# Fitting a nanobody to an OmpR/PhoB-type domain

The site on this OmpR/PhoB-type domain-containing protein from Enterobacteriaceae posed a mixed chemical problem. Its strands and loops presented aromatic and aliphatic side chains among charged groups and exposed backbone, so a binder had to cover nonpolar surface without stranding polar atoms away from water. All structures and binding effects described here were computed, and none was measured.

Target sequence: MEYQLHGFMIGREIFLDINEARIFRLPVNKMDSVISFCGVFFNRTMLHLFVYLLVNARSQYVSKDELLINVWEKNELCASTQRLSKVVKNLNNKLSLLGLPKNSIVCVKGSGYILALDDIQPLYSVVDNVDYQYRYR

Starting nanobody: ELQLVESGGGLVQAGGSLTVSCAASGFTLSNDYMHWSRQAPGKERELVATIFSSGSPGYADTVKGRFTISRDNAKNTLYLQMNSLKPEDTAMYYCARLPGPRNYRVYWGQGTQVTVSG

In silico complex, binder last:
Amino acid sequence: MEYQLHGFMIGREIFLDINEARIFRLPVNKMDSVISFCGVFFNRTMLHLFVYLLVNARSQYVSKDELLINVWEKNELCASTQRLSKVVKNLNNKLSLLGLPKNSIVCVKGSGYILALDDIQPLYSVVDNVDYQYRYR
Amino acid sequence: ELQLVESGGGLVQAGGSLTVSCAASGFTLSNDYMHWSRQAPGKERELVATIFSSGSPGYADTVKGRFTISRDNAKNTLYLQMNSLKPEDTAMYYCARLPGPRNYRVYWGQGTQVTVSG
């Protein structure tokens, strides 16, 4: 049975559905029905960058060049380190609205980018009919 | 009143199979995000399996190929079929309803204990 990446749980309280480009915060405890729902909209480039980092930058750095190639150039977009830096800053700001650390994505000179997030748990679904989970809205 | 009640847990030998159930009352399961989580003694709760908004089942890496999540809308019940069980699968198993476009509440059941020996 072949499996494909469909989503993530982040920090046991953030649920990402890649196919729907939806990310939202859930409570971490089994407390009753009182929850803070906080959803955030990601544009296509921001979601692609975040998913790329979730796959490749959990325990190792990903270089600026690798990100420019895979997030911009392979999608026929103009790549620049300034655009990457701006999208990372905006993505960090949106993640903080969900209650994640302000510096969830860390850039280290000479090394590249890494996620400073705990408990990243990928979720896999069975490949049945070809529905590409990286399609953005 | 909205409730989720898990059942079907018990003691099973390693390599065995077990199905746990989650009966919903006060709402209809269709079109909701539903999931199973588990919590072993001394560990934090972890997601095991979910039904995504597309209706596709999704699994954590540790259980894919062994566990199957399913939903029976006629019985308003969520299932987790667990095959090839290991002692590491010993945990309290909880079902939950996740937030979606039309709801913002998470509902948890009380849990059902699964113990894998041997």
């Amino acid at each position: 049975m072949e499996y494909q990446l469909h989503g993530f749980m982040i920090g046991r309280e953030i649920f990402l559905d890649i196919n729907e480009a939806r990310i939202f915060r859930l409570p971490v405890n089994k407390m009753d029905s009182v929850i803070s729902f906080c959803g955030v909209f990601f544009n296509r480039t921001m979601l692609h960058l975040f998913v790329y980092l979730l796959v490749n930058a959990r325990s190792q750095y990903v270089s600026k060049d690798e990100l420019l190639i895979n997030v911009w150039e392979k999608n026929e977009l103009c790549a620049s380190t300034q655009r990457l830096s701006k999208v990372v800053k905006n993505l960090n700001n949106k993640l903080s609205l969900l209650g994640l650390p302000k510096n969830s994505i860390v850039c280290v000179k000479g090394s590249g980018y890494i996620l400073a997030l705990d408990d990243i748990q990928p979720l896999y679904s069975v490949v049945d009919n070809v529905d590409y989970q990286y399609r953005y809205r | 009143e909205l409730q989720l009640v898990e059942s079907g847990g018990g003691l099973v030998q390693a390599g065995g199979s077990l199905t746990v159930s989650c009966a919903a009352s006060g709402f209809t399961l269709s079109n909701d995000y539903m999931h199973w989580s588990r919590q072993a003694p001394g560990k934090e709760r972890e997601l095991v399996a979910t039904i995504f908004s597309s209706g596709s089942p999704g699994y954590a890496d540790t259980v894919k190929g062994r566990f199957t999540i399913s939903r029976d809308n006629a019985k308003n019940t969520l299932y987790l079929q667990m095959n090839s069980l290991k002692p590491e699968d010993t945990a309290m198993y909880y079902c939950a309803r996740l937030p979606g476009p039309r709801n913002y509440r998470v509902y948890w059941g009380q849990g059902t204990q699964v113990t894998v020996s041997g």

Numbering runs sequentially along each chain, not by an antibody scheme, and residues belong to the nanobody unless assigned to the target. Each round was compared with the reference, meaning the best design up to that point.

## Round 1: Position 33

Arginine in place of Tyr33 was strongly disfavored by the calculation and was dropped. This CDR1 tyrosine had rested against target Phe15 and Phe24 and hydrogen-bonded to target Asp17, whereas the mutant could not be placed reliably. Arginine might have paired with the aspartate, but it probably made a poor substitute for a ring among aromatic neighbors.

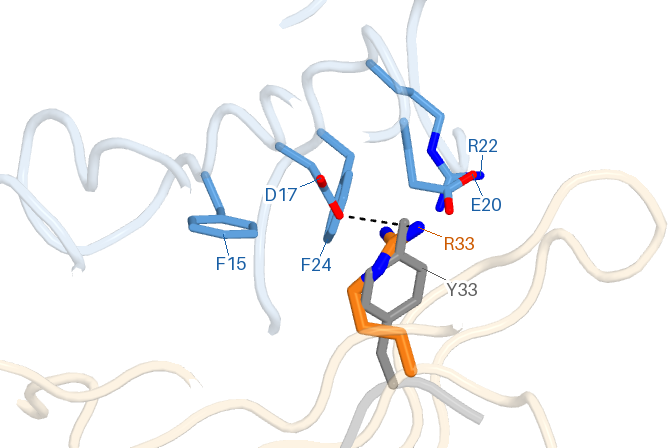
Arginine (new side chain, orange) in place of Tyr33 (old side chain, gray), with target Phe15, Asp17 and Phe24 in blue. Throughout, dashed lines are the polar contacts of just the one model drawn; a bond that most other predictions lack is treated as absent in the text.

## Round 2: Positions 29 and 57

With isoleucine in place of both Leu29 and Pro57, computed binding went down sharply, and neither mutation was kept. Leu29 in CDR1 had made no consistent contact, while Pro57 in CDR2 had only grazed target Tyr124, Ser125 and Val126. No dependable complex emerged, and this round alone could not separate the two effects.

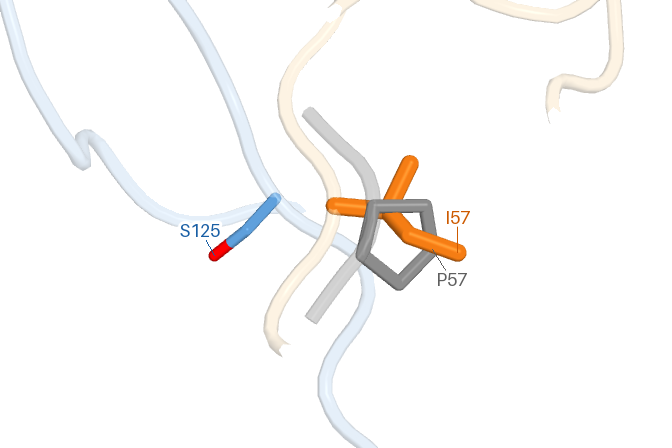
Isoleucine in place of Pro57, near target Ser125.

## Round 3: Position 57

Isoleucine in place of Pro57, this time alone, was heavily disfavored and discarded. The binding mode again became uncertain, so the Leu29 mutation was not needed for a large loss. The proline's faint contacts did not explain this; its ring may have held the CDR2 backbone in a useful shape.

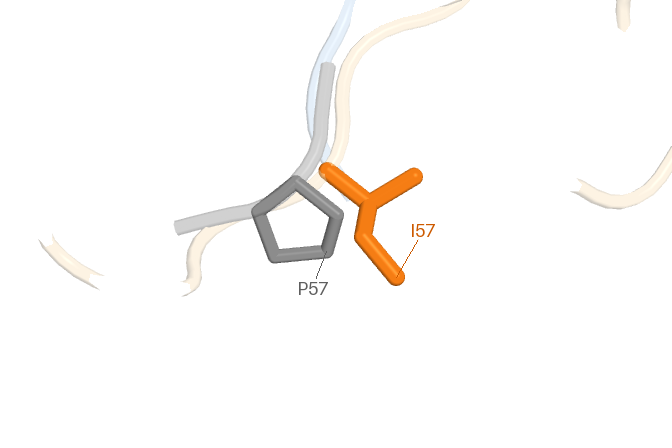
Isoleucine in place of Pro57, with no target residue near enough to be drawn.

## Round 4: Positions 57 and 59

Threonine in place of Pro57, together with leucine in place of Tyr59, sent computed binding far down, and the reference stood. Tyr59 in CDR2 had formed a backbone-to-backbone hydrogen bond with target Tyr124, but the mutant gave no trustworthy arrangement. Either mutation could have disturbed the alignment of this segment with the target strand.

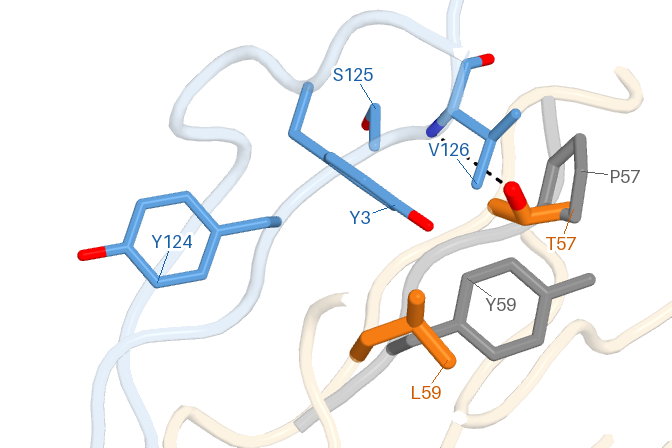
Threonine in place of Pro57 and leucine in place of Tyr59, with target Tyr3, Tyr124, Ser125 and Val126.

## Round 5: Position 56

The calculation favored valine in place of Ser56, and this design became the reference. The CDR2 serine had only brushed target His6, whereas valine packed against it. A compact nonpolar group probably covered the histidine ring better than a hydroxyl did. The gain came even though Ser53 lost its hydrogen bond to target Asp17.

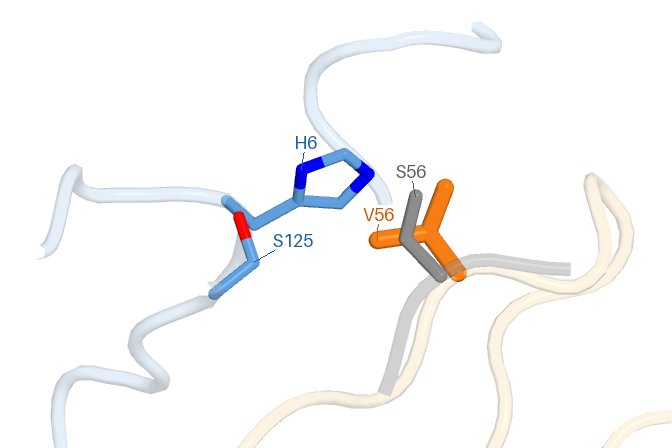
Valine in place of Ser56, with target His6 and Ser125.

## Round 6: Position 53

Histidine in place of Ser53 left computed binding about level and was not adopted. The serine, in CDR2, now lay at the fringe of target Asp17 and Glu20, and the larger histidine settled against that glutamate. Contact with a charged group that water already solvates well may have offered little net benefit.

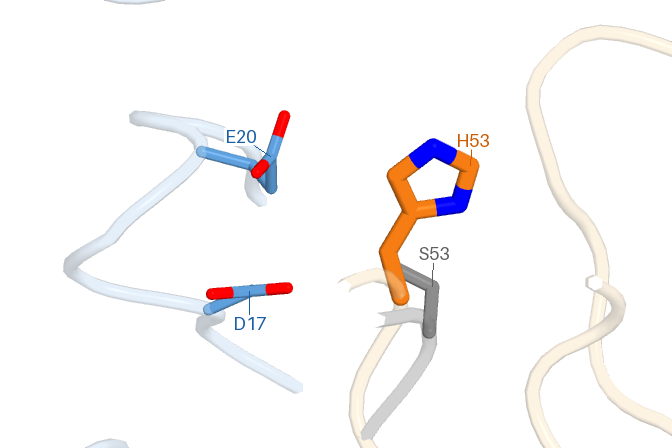
Histidine in place of Ser53, with target Asp17 and Glu20.

## Round 7: Position 59

Computed binding went down with serine in place of Tyr59, so the tyrosine stayed. The backbone hydrogen bond to target Tyr124 survived, and Ala60 even gained contact with target Gln121. The contacts therefore did not account for the loss. The aromatic ring may have supported the nanobody's own structure in this region.

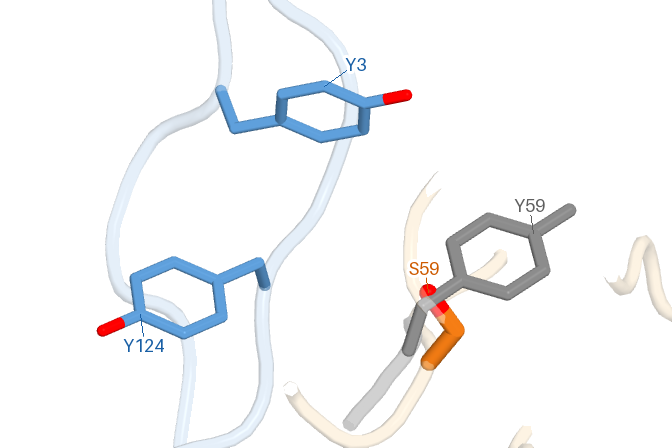
Serine in place of Tyr59, with target Tyr3 and Tyr124.

## Round 8: Positions 52 and 104

Tyrosine in place of Phe52, combined with arginine in place of Tyr104, was strongly disfavored and set aside. Phe52 in CDR2 had nestled among target His6, Gly7, Phe15, Asp17 and Leu123, and Tyr104 in CDR3 had leaned on target Phe37. The mutant had no well-defined placement. A crowded hydroxyl or a lost aromatic pairing could have been responsible, but neither mutation was tested alone.

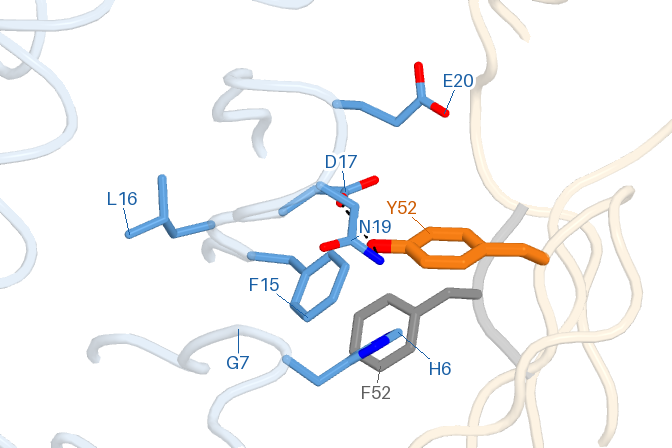
Tyrosine in place of Phe52, with target His6, Gly7, Phe15 and Asp17.

## Round 9: Position 106

Alanine in place of Val106 was neither favored nor disfavored, and the reference kept its valine. Both side chains at this CDR3 position lay against target Pro27, which suggested that a methyl group was enough for that contact.

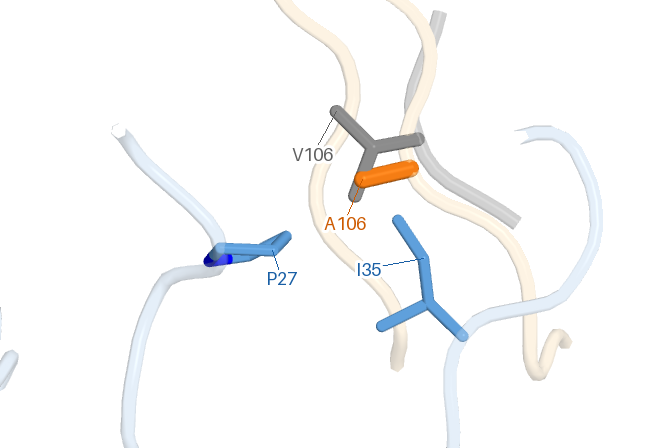
Alanine in place of Val106, with target Pro27 and Ile35.

## Round 10: Position 59

Arginine in place of Tyr59 drove computed binding steeply down and was rejected. Without a reliable complex, the fate of the backbone bond to target Tyr124 could not be judged. Taken with the serine result, this implied that a side chain can matter even when its residue meets the target through the backbone.

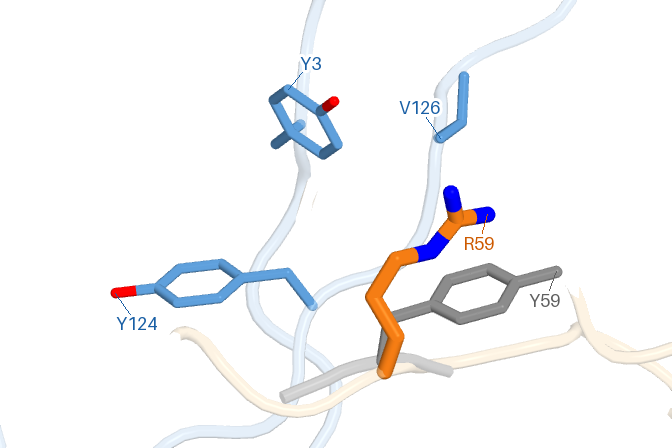
Arginine in place of Tyr59, with target Tyr3, Tyr124 and Val126.

## Round 11: Position 52

With proline in place of Phe52, computed binding hardly moved, and the reference was retained. The ring's broad contacts gave way to a glancing approach to target Glu20, and Val56 came off target His6. Meanwhile Leu47 reached target Leu26, Thr50 hydrogen-bonded to target His6, and the Pro99 backbone bonded to target Arg22. These gains may have offset the losses.

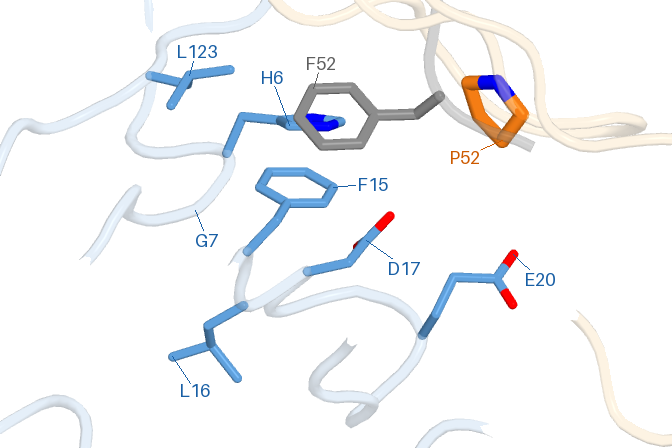
Proline in place of Phe52, with target His6, Phe15, Asp17, Glu20 and Leu123.

## Round 12: Positions 33 and 104

Asparagine in place of Tyr33 and leucine in place of Tyr104 were together heavily disfavored, and neither was carried forward. Tyr33 had contacted target Phe15, Asp17 and Phe24, with a hydrogen bond to the aspartate, and Tyr104 had met target Phe37. No convincing complex was predicted without them. Lost aromatic packing was a plausible cause, though each mutation's share remained unknown.

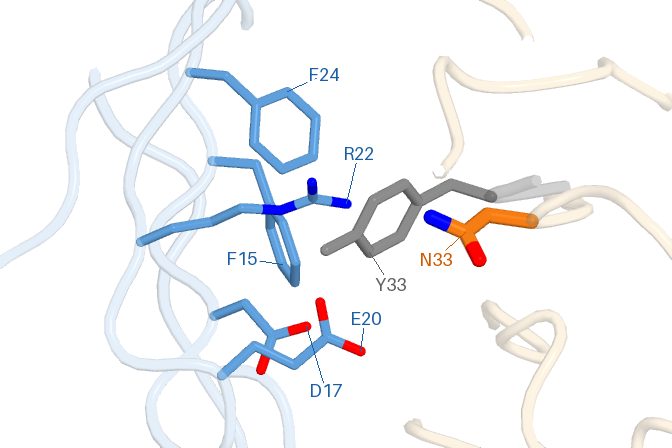
Asparagine in place of Tyr33, with target Phe15, Asp17 and Phe24.

## Round 13: Position 50

Methionine in place of Thr50 made little difference to computed binding and was not kept. The CDR2 threonine had skimmed target Phe15 and Leu123, while methionine pressed against target Phe15 and Leu26. Trp108 gained a hydrogen bond to the backbone of target Lys30 and contact with target Met31. However, Tyr33 lost its packing against target Phe15, and Phe52 drew away from target Gly7 and Leu123, so the changes apparently cancelled.

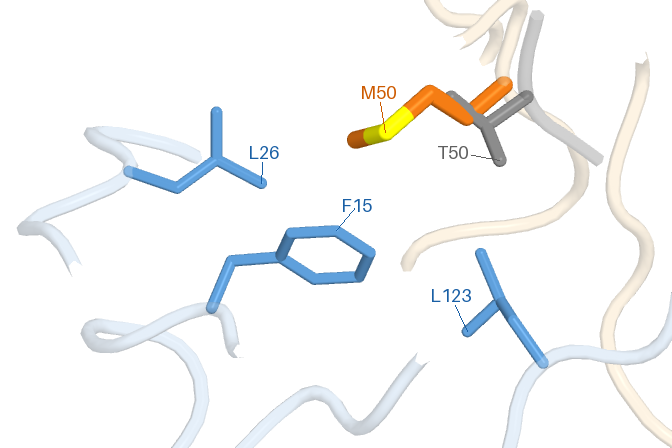
Methionine in place of Thr50, with target Phe15, Leu26 and Leu123.

## Round 14: Position 50

Phenylalanine in place of Thr50 brought computed binding far down, leaving the reference as it was. Where threonine had fitted loosely beside target Phe15 and Leu123, the mutant could not be positioned with any certainty. The space perhaps accommodated a flexible methionine but not a rigid ring.

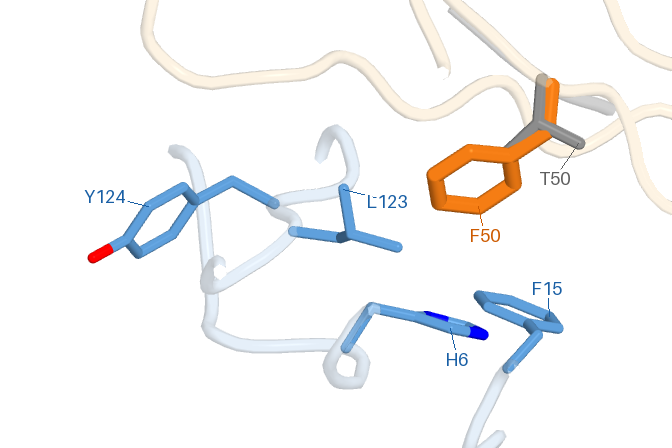
Phenylalanine in place of Thr50, with target His6, Phe15, Leu123 and Tyr124.

## Round 15: Position 56

Tryptophan in place of Val56 was strongly disfavored by the calculation, and valine remained. Valine had sat against target His6, but no credible binding mode was found with the indole. Serine, valine and tryptophan together suggested that this position rewarded some nonpolar bulk, within a size limit.

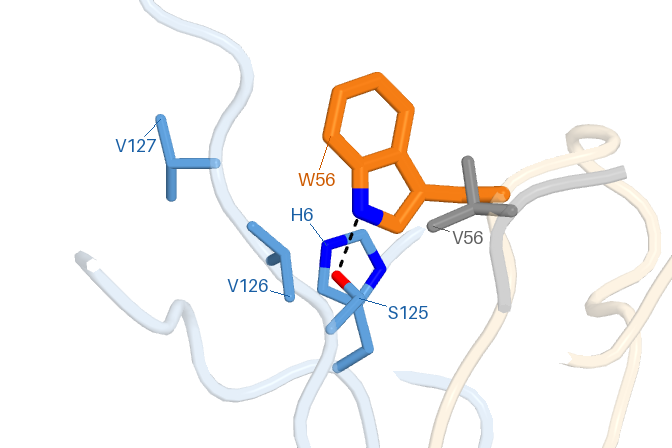
Tryptophan in place of Val56, with target His6, Ser125, Val126 and Val127.

## Round 16: Position 105

Asparagine in place of Arg105 left computed binding essentially unchanged and was not taken up. Either residue at this CDR3 position made only marginal contact with target Ser33, although Leu98 gained packing against target Phe24. The positive charge seemed to contribute little.

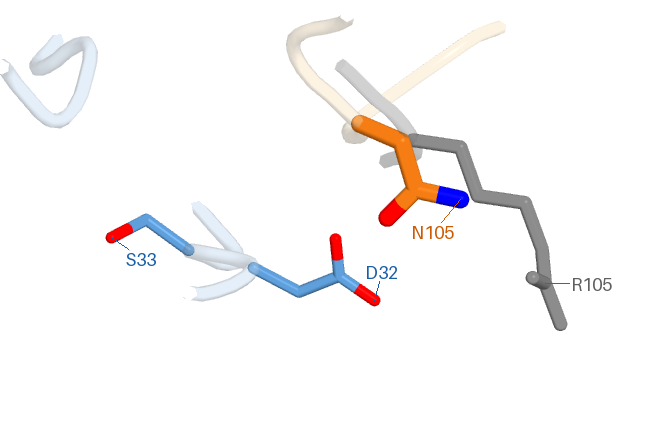
Asparagine in place of Arg105, with target Asp32 and Ser33.

## Round 17: Positions 58 and 101

With alanine in place of Gly58 and aspartate in place of Pro101, computed binding went up, and both joined Val56 in the reference. The CDR2 glycine had scarcely reached target Tyr124, whereas alanine fitted against target Leu123 and Ser125. In CDR3, proline had lightly touched target Arg22, and aspartate made no lasting contact. The contacts hinted that the new methyl group filled a gap, but neither mutation could be credited separately.

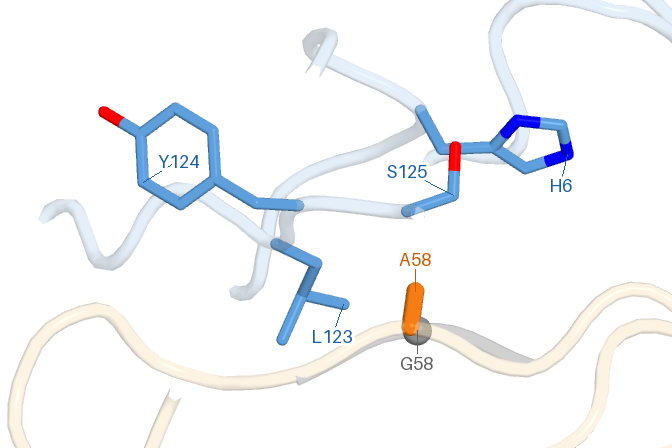
Alanine in place of Gly58, with target His6, Leu123, Tyr124 and Ser125.

## Round 18: Position 98

Alanine in place of Leu98 was favored by the calculation and entered the reference. The CDR3 leucine had packed against target Phe24 and Leu26, which alanine hardly reached. In exchange, His35 and Val106 gained contact with target Leu26, and Arg45 with target Val28. Trimming one side chain may have let the surrounding surfaces close together.

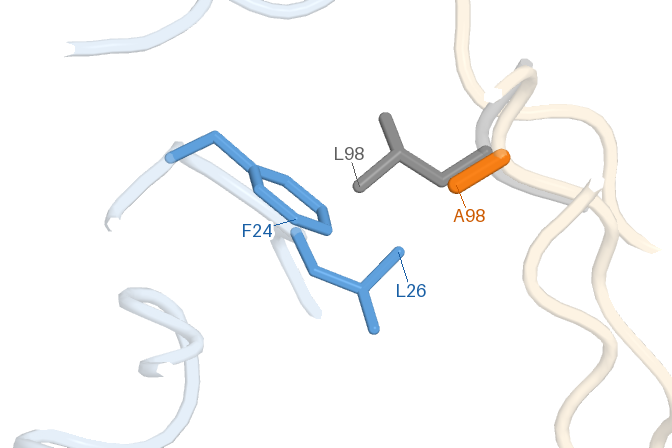
Alanine in place of Leu98, with target Phe24 and Leu26.

## The resulting design

The best design carried valine in place of Ser56, alanine in place of both Gly58 and Leu98, and aspartate in place of Pro101. The calculation favored it over the start by a large margin and predicted its interface with confidence.

Final sequence: ELQLVESGGGLVQAGGSLTVSCAASGFTLSNDYMHWSRQAPGKERELVATIFSSGVPAYADTVKGRFTISRDNAKNTLYLQMNSLKPEDTAMYYCARAPGDRNYRVYWGQGTQVTVSG

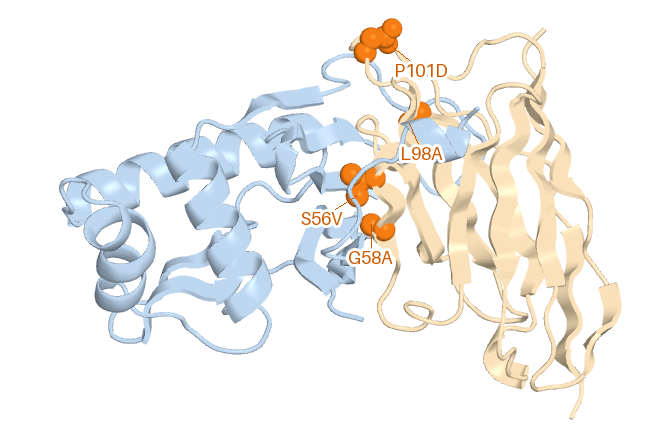
The whole final complex, with the target pale blue, the nanobody pale orange and the side chains that differ from the start as orange spheres.

## What this target wanted from a binder

The predictions favored covering the nonpolar surface around target Phe15, Phe24, Leu26 and Leu123, a job shared by Tyr33, His35, Leu47, Thr50, Phe52 and Val106. Tyrosine suited position 33, offering both a ring and a hydrogen bond to target Asp17, whereas position 52 tolerated proline. Framework residues, none of them varied, extended the modelled interface: Glu44 and Arg45 met target Arg12, Asp61 and Lys64 met target Tyr124, and Trp108 met target Pro27 and Lys30.

Along target His6 and the strand bearing target Tyr124, the predictions favored a compact nonpolar residue at 56, proline at 57 and tyrosine at 59. Alanine at 58 was favored in combination with aspartate at 101, and a small side chain was preferred at 98. The mutations tried at 53, 105 and 106 made little computed difference.

The calculation argued against large rings at 50 and 56, arginine at 33 or 59, and the tested replacements of Pro57. Both designs lacking Tyr104 were also disfavored, though each carried another mutation. Overall, predicted binding appeared to benefit more from a close fit of modest side chains than from added bulk.